Nanobody substitutions at a charged surface of a type III secretion protein

The site on this type III secretion protein from Enterobacterales mixes acidic and basic side chains with hydrophobic ones, across strands, loops and a helix. A binder must cover the nonpolar surface while finding partners for the charges it shields from water. Every structure and binding outcome described here is a computational prediction, not a measurement.

Target sequence: MKLPDSLAALESVHVVKMRSDRLILDVAEQRAWCSCFPQGVCIAMDTGLTVSDVDWLQRVCLWFASVPTCVNDSLLVESERLFLLRLNRTTFSTQEWEASLSKQQDIADWLIRFGEKSGLLLHPHSGA

Starting nanobody: QVQLVESGGGLAQAGGSLRLSCAASGRTENIYIMAWFRQPPGKEREFVAAGNVRRGTTYYADSVKGRFTISRDNAKNTVYLQMNSLKPEDTAVYYCAALVGFGVYDEGEYDYWGQGTQVTVSS

The predicted pose of the binder on its target:
Amino acid sequence: MKLPDSLAALESVHVVKMRSDRLILDVAEQRAWCSCFPQGVCIAMDTGLTVSDVDWLQRVCLWFASVPTCVNDSLLVESERLFLLRLNRTTFSTQEWEASLSKQQDIADWLIRFGEKSGLLLHPHSGA
Amino acid sequence: QVQLVESGGGLAQAGGSLRLSCAASGRTENIYIMAWFRQPPGKEREFVAAGNVRRGTTYYADSVKGRFTISRDNAKNTVYLQMNSLKPEDTAVYYCAALVGFGVYDEGEYDYWGQGTQVTVSS
Repeated sequence: MKLPDSLAALESVHVVKMRSDRLILDVAEQRAWCSCFPQGVCIAMDTGLTVSDVDWLQRVCLWFASVPTCVNDSLLVESERLFLLRLNRTTFSTQEWEASLSKQQDIADWLIRFGEKSGLLLHPHSGA
Repeated sequence: QVQLVESGGGLAQAGGSLRLSCAASGRTENIYIMAWFRQPPGKEREFVAAGNVRRGTTYYADSVKGRFTISRDNAKNTVYLQMNSLKPEDTAVYYCAALVGFGVYDEGEYDYWGQGTQVTVSS
């Protein structure tokens, strides 16, 4: 699998490892994975949040649904980890990629801060 | 590409403490998670603890929560496992491991492994 040239051209984007159906990337300081489909390019940013509490997850989902700028984004729980997914067009220019990744990173930062305020870090650090 | 070297193992009495170290060398910039696994005598290797090297998030097996603490010295590329209130069931070979991906609890996902260090806890 290969990144679109316009995405690979970004100084902030680095391929860390190639898997069969995914690339592991860094987007600036953000670890992510990338999957390419005929319909588009999915970028999944790791929030670092562990999902162990259904009540917390429900609050996060309600918050996320209330944010108007998240229409192209979705949440994924994979192996109890929370990712922020965004589907992008394969035809994005380098400028469009930069804008899309910057917005996704901003949303991920907001999500992490919300999760911290809701006590999610206490669960990973408490040893419970 | 990455070498992991454990140290600090040895003999302890029940209720005692030990501190394990894992020094990473080589191409360490791509490591995302550093972890400890252990293999008790006659049993399969099991997850103990992990730390995200970028975010500081920590993960613990239920059996060690509250007793073990993982920490990191970024300047030395070294991860520590502080083991307090040791029990005989903590006796195992302890392995350091490093992960570039996301499967923190899944031993099969880890990319690099140390040689292991023996910890023996006597009554």

Numbering runs sequentially along each chain, not by an antibody scheme. Initially, the nanobody's CDR1 meets target V16, R31 and D46, while CDR2 reaches target D26, E29, Q30, D46, T47 and R81. CDR3 lies against the target's strands and forms salt bridges with its K17 and R19. Each mutant is compared with the parent sequence, meaning the best design up to that point.

Mutant 1. F102→M sends computed binding sharply down. In the parent sequence, this CDR3 phenylalanine rests against target R31, A32, W33, D46 and F83; with methionine, no reliable complex is predicted. Hydrophobicity alone seems insufficient, perhaps because a flexible chain cannot replace a broad, flat ring.

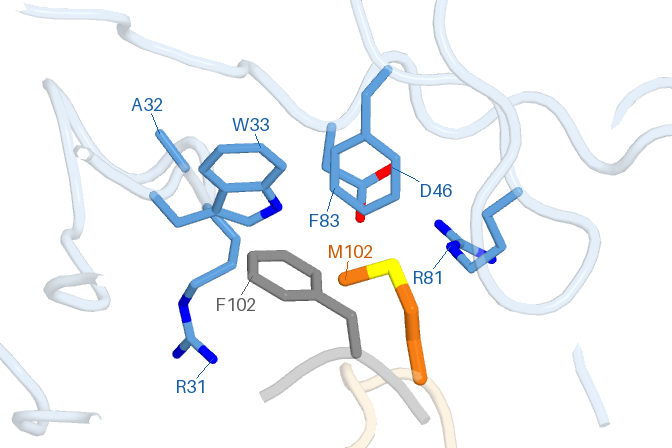
F102→M near target R31, W33, D46 and F83, with the old side chain gray, the new one orange and target residues blue. Only one of the repeated predictions is pictured each time, with dashes for its possible hydrogen bonds; the text counts only contacts that most of the models share.

Mutant 2. With N30→G + Y59→R + F102→G, the modelled interaction gets much weaker. The glycines remove the side chains that lay against target V16 and the W33 patch, and arginine puts a positive charge where CDR2's Y59 hydrogen-bonded to target R81. Any of these could contribute, and the mutant's placement is too uncertain to separate them.

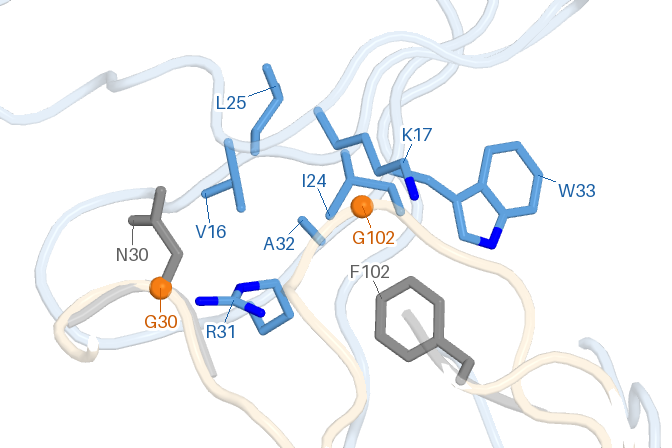
F102→G and N30→G laid onto the parent's pose, near target V16, R31 and W33.

Mutant 3. Y32→F underperforms badly in silico. The CDR1 tyrosine touches target R31 and D46 and hydrogen-bonds to D46. Phenylalanine lacks only the hydroxyl, yet no dependable pose emerges, suggesting that this bond helps position the nanobody.

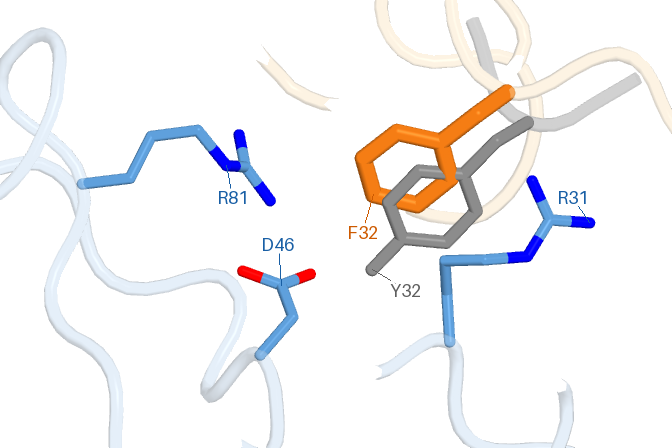
Y32→F beside target R31, D46 and R81.

Mutant 4. V53→R + R54→F + T57→F raises computed binding. In CDR2, R54 had bridged to target D26 but sat close to the like-charged R31; F54 instead lies against target D26, E29 and R31. F57 covers target G48 and L49, where threonine only grazed G48. Position 53, previously without a lasting contact, now places its own positive charge near target R31, so charge relief is an incomplete explanation.

Nearby, binder R55 moves from target D46 and T47 to I112. Binder Y59 and Y105 gain hydrogen bonds to the target's G48 backbone and T50, respectively, while binder E109 loses its bridge to R19. Added aromatic packing plausibly helps, although no substitution is isolated. All three carry forward.

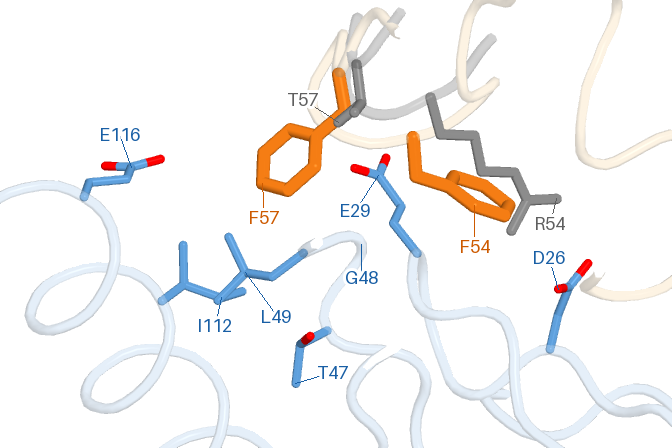
R54→F and T57→F near target D26, E29, G48, L49 and I112.

Mutant 5. Computed binding falls steeply with F102→P. The phenylalanine, now also touching target I24, gives way to a small ring that constrains the backbone, and no trustworthy pose results. As with methionine, losing the aromatic surface is a likely cause.

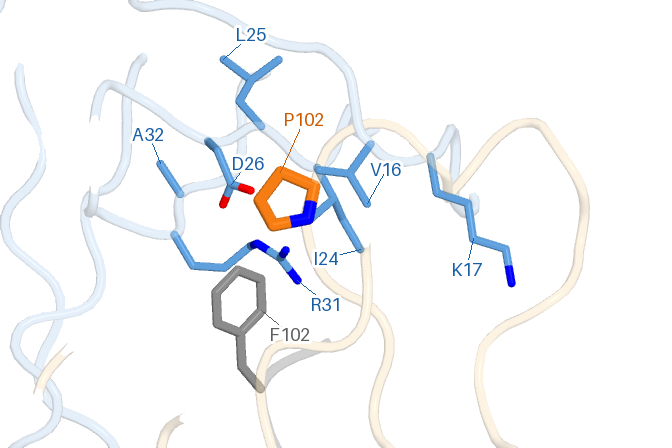
F102→P overlaid on the parent's pose, near target I24, R31 and A32.

Mutant 6. F54→N + R55→M + Y105→Q makes the modelled interaction far weaker. The replaced side chains lay against target D26, E29 and R31 (F54), I112 (R55) and T50 (Y105, in CDR3). Two rings and a positive charge disappear together, and the unresolved pose leaves their separate importance unknown.

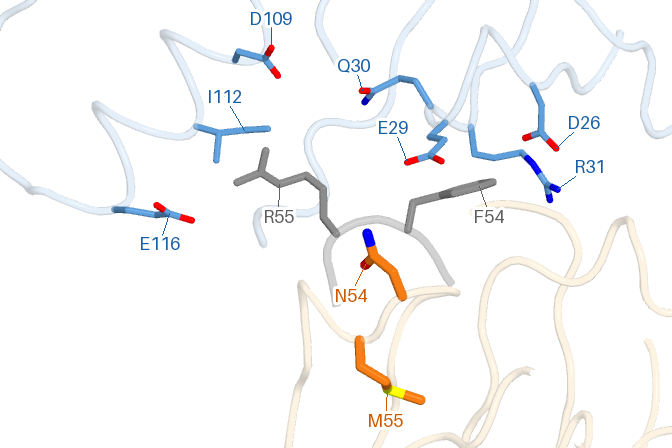
F54→N and R55→M superimposed on the parent's pose, near target D26, E29, R31 and I112.

Mutant 7. N30→D + N52→I + E109→K outperforms the parent sequence in silico. D30 preserves asparagine's packing on target V16 and its backbone hydrogen bond to R31. I52, in CDR2, remains marginal, brushing target R81. In CDR3, K109 hydrogen-bonds to target S79, whereas glutamate had only skimmed R19.

The backbones of binder E29 and F102 gain hydrogen bonds to target R31 and R81, respectively. Binder Y105 loses its bond to T50, and packing recedes between binder Y59 and target R81 and between binder F102 and target I24. This mixed exchange points to no single cause. All three substitutions are kept.

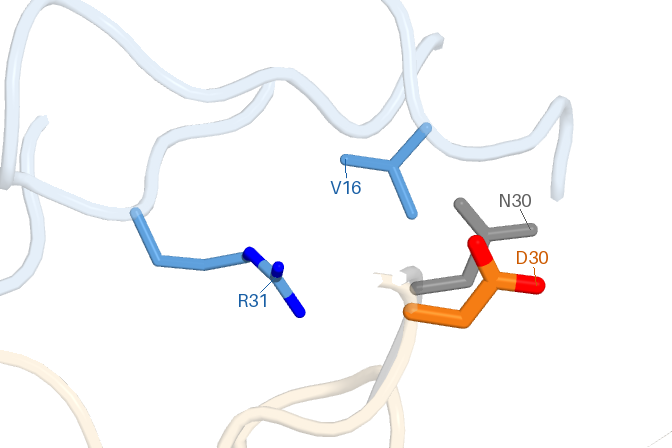
N30→D beside target V16 and R31.

Mutant 8. For F57→N + G101→E + Y105→V, computed binding goes far down. E101, in CDR3, makes salt bridges to target K17 and R19, which glycine could not. However, N57 hydrogen-bonds to the target's G48 backbone while giving up phenylalanine's contacts with I112 and L121, and V105 leaves target T50. The nanobody shifts, and binder Y59 loses its bond to R81. The new salt bridges apparently cannot offset the lost packing and altered pose.

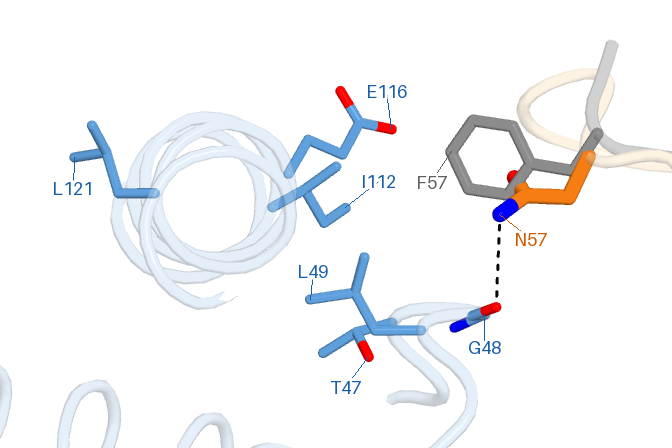
F57→N near target G48, L49, I112 and L121.

Mutant 9. R55→E + Y105→R + D111→N underperforms by a wide margin in silico. Binder R55 had paired with target D109, binder D111 with target R19, and binder Y105 had rested on T50. The mutant, which cannot be placed reliably, reverses the charge of one salt-bridge partner and neutralizes the other, probably spoiling the electrostatic match.

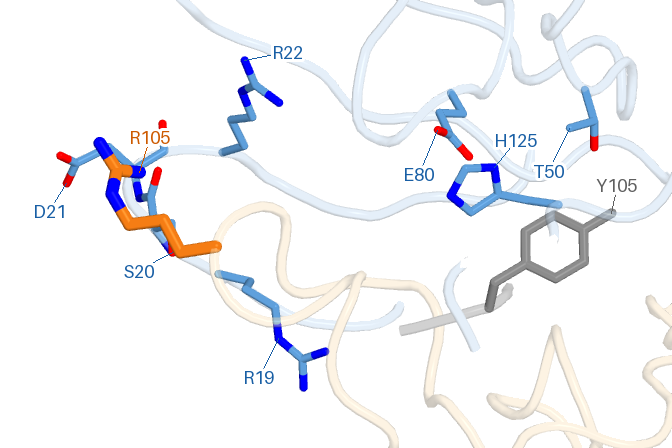
Y105→R laid onto the parent's pose, near target R19, T50 and E80.

Mutant 10. The modelled interaction weakens greatly with I52→T + Y59→H + K109→R, and the pose becomes uncertain. Binder Y59 had hydrogen-bonded to target R81 and the G48 backbone, which the shorter histidine may not reach. Binder I52 made little contact and K109 bonded to target S79; neither substitution can be excluded as a cause.

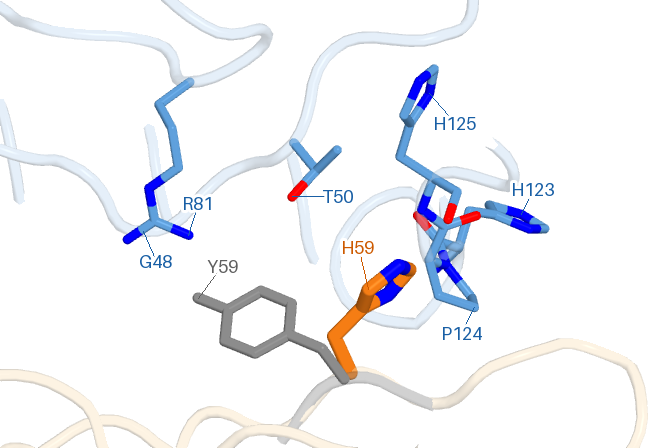
Y59→H overlaid on the parent's pose, near target G48, T50 and R81.

Mutant 11. Y32→W lowers computed binding severely. Tryptophan is aromatic and can donate a hydrogen bond, but no credible complex is found. Its bulk and differently placed donor probably cannot reproduce tyrosine's fit against target R31 and D46.

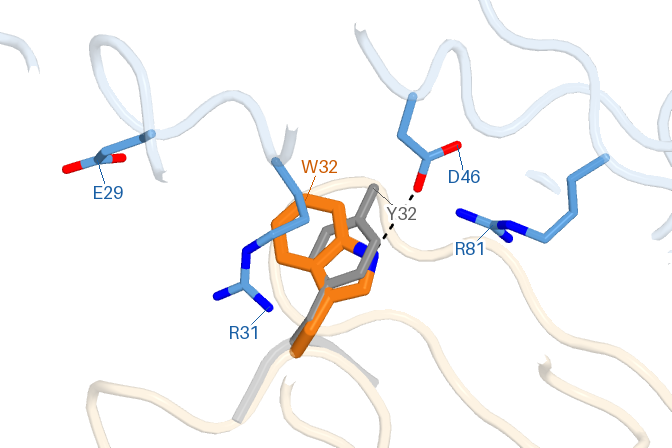
Y32→W beside target E29, R31, D46 and R81.

Mutant 12. With L99→D, the modelled interaction gets stronger. This CDR3 leucine had no persistent target contact, whereas aspartate forms a salt bridge with target R19. Binder D30 also gains a hydrogen bond to target H14, and binder R53 a bridge to D26. Binder F54 moves from target D26 and E29 to I112, and binder E29 loses its backbone bond to R31. The gain belongs to this substitution, plausibly because it adds a complementary charge at an otherwise idle position. D99 joins the parent sequence.

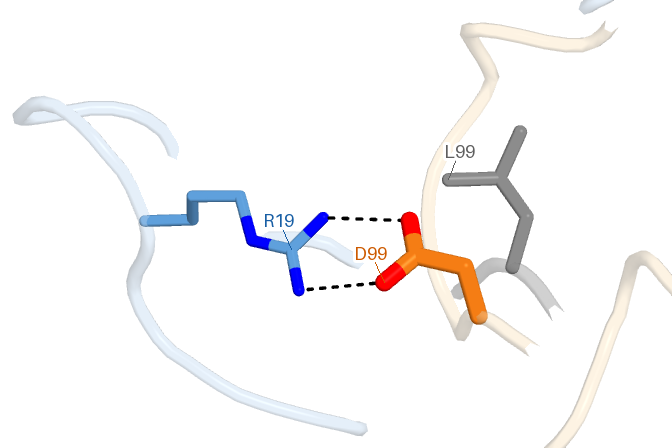
L99→D beside target R19.

Mutant 13. Y32→R + R55→V + F57→N brings a large drop in computed binding. It removes the tyrosine bonded to target D46, the arginine bridging to D109, and the ring covering G48, I112 and P124. Arginine at position 32 might pair with target D46 but would also approach R31; without a settled pose, this remains conjecture.

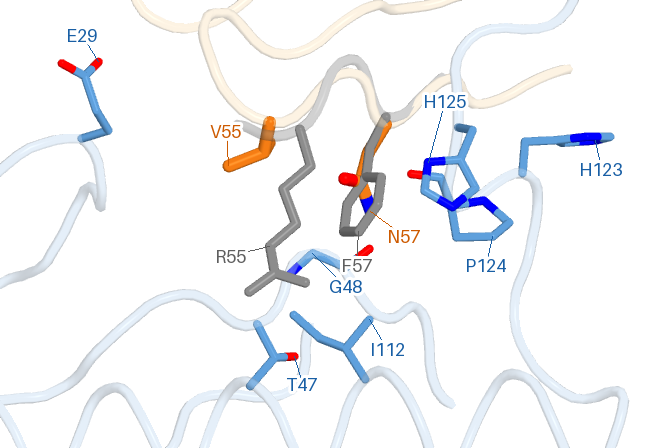
F57→N and R55→V superimposed on the parent's pose, near target G48, I112 and P124.

Mutant 14. G56→F + Y59→F + Y105→F strongly underperforms in silico. F56, in CDR2, finds no stable contact, where glycine lightly touched target P124, H125 and S126. F59 rests on target T50 but loses tyrosine's hydrogen bonds to G48 and R81. F105 only brushes target E80, whereas tyrosine had regained its bond to T50. The missing hydroxyls are a likely cost, although replacing glycine may also strain the loop.

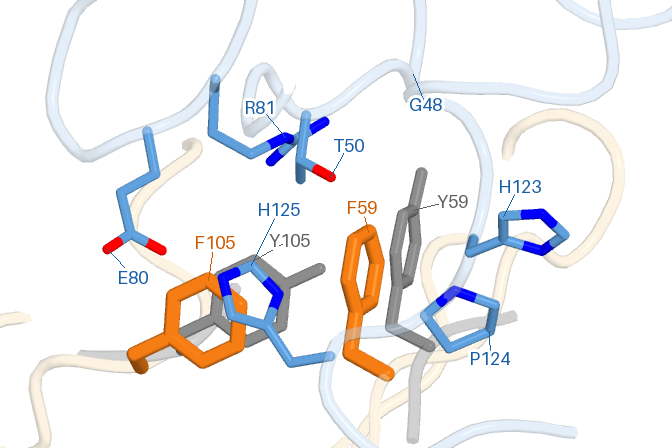
Y59→F and Y105→F near target G48, T50, E80 and R81.

Mutant 15. Y32→R + R55→K + F102→S leaves the modelled interaction much weaker, with no well-defined pose. The rings against target R31, D46 and W33 are both gone. Lysine retains the charge that paired with target D109, but its suitability cannot be judged alongside these losses.

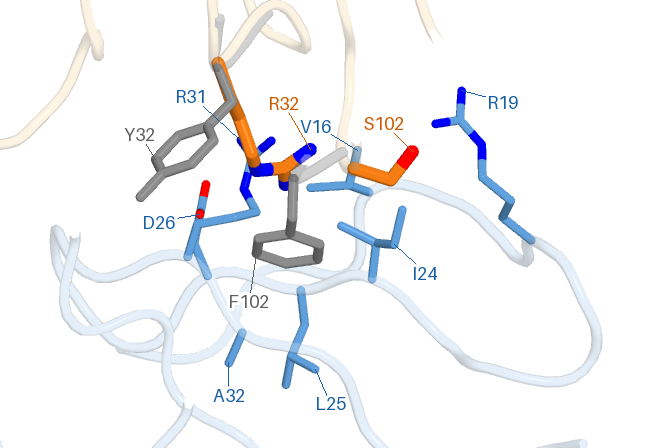
F102→S and Y32→R laid onto the parent's pose, near target V16, R31 and A32.

Mutant 16. Computed binding goes sharply down with D30→Y + F57→I + F102→Y. Y102 keeps phenylalanine's contacts, reaches target I24 and hydrogen-bonds to the backbone of R31 and A32. Y30, however, loses the bond to target H14, and I57 retains G48 but not I112 or P124. Binder R53 also loses its bridge to D26, Y59 its bond to G48, and Y32 its packing on D46. These losses may outweigh the new bonds, so tyrosine at 102 cannot be judged separately.

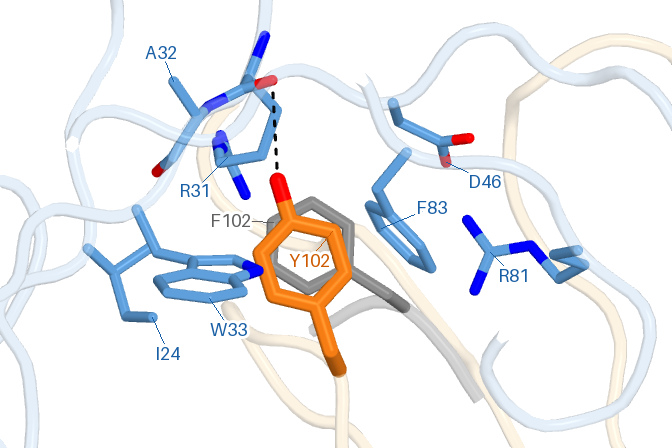
F102→Y among target I24, R31, A32, W33, D46 and F83.

Mutant 17. Y32→F, now made in the current parent sequence, underperforms in silico, though less severely than before. The ring stays on target R31 but loses both its packing and its hydrogen bond with D46. This again implicates the hydroxyl, with the remodelled interface perhaps better able to hold the pose without it.

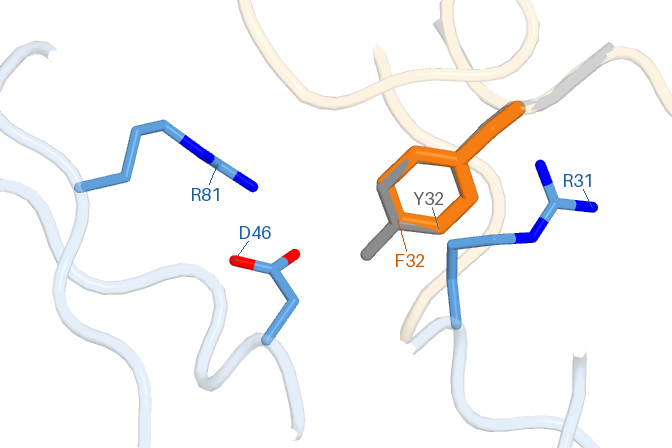
Y32→F near target R31, D46 and R81.

The best design overall is mutant 12, carrying N30→D + N52→I + V53→R + R54→F + T57→F + L99→D + E109→K. Its computed binding is far above that of the starting nanobody, and its interface is predicted with confidence.

Final nanobody: QVQLVESGGGLAQAGGSLRLSCAASGRTEDIYIMAWFRQPPGKEREFVAAGIRFRGFTYYADSVKGRFTISRDNAKNTVYLQMNSLKPEDTAVYYCAADVGFGVYDEGKYDYWGQGTQVTVSS

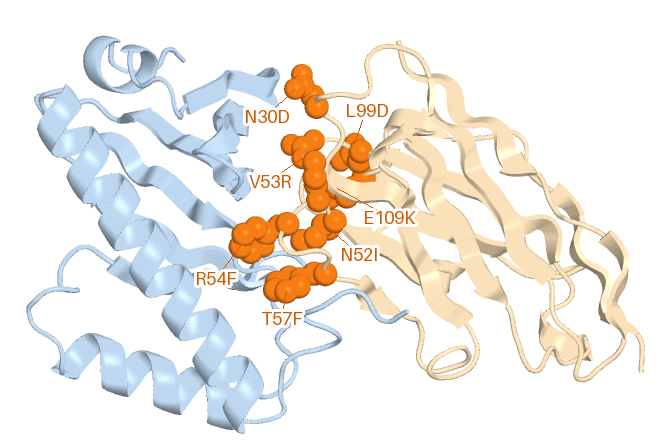
The final complex, with the target pale blue, the binder pale orange and side chains that differ from the start as orange spheres.

For this target, the predictions most clearly favor tyrosine at binder position 32, hydrogen-bonded to target D46, and phenylalanine at 102, against the patch around target R31, W33 and F83. They also favor aspartate at 99, which joins binder D111 in meeting the basic K17 and R19 region. Binder D30 and V100 complete the contact around target V16 and R31.

Evidence from combined substitutions is less direct. It favors phenylalanines at binder positions 54 and 57, near target I112, and arginines at 53 and 55, facing target D26 and D109. Tyrosines are preferred at 59, for target G48 and R81, and at 105, for target T50. The predictions argue against nonaromatic residues at 102, removing or enlarging the tyrosine at 32, disrupting matched charges, and trading aromatic packing or tyrosine hydroxyls for new contacts elsewhere.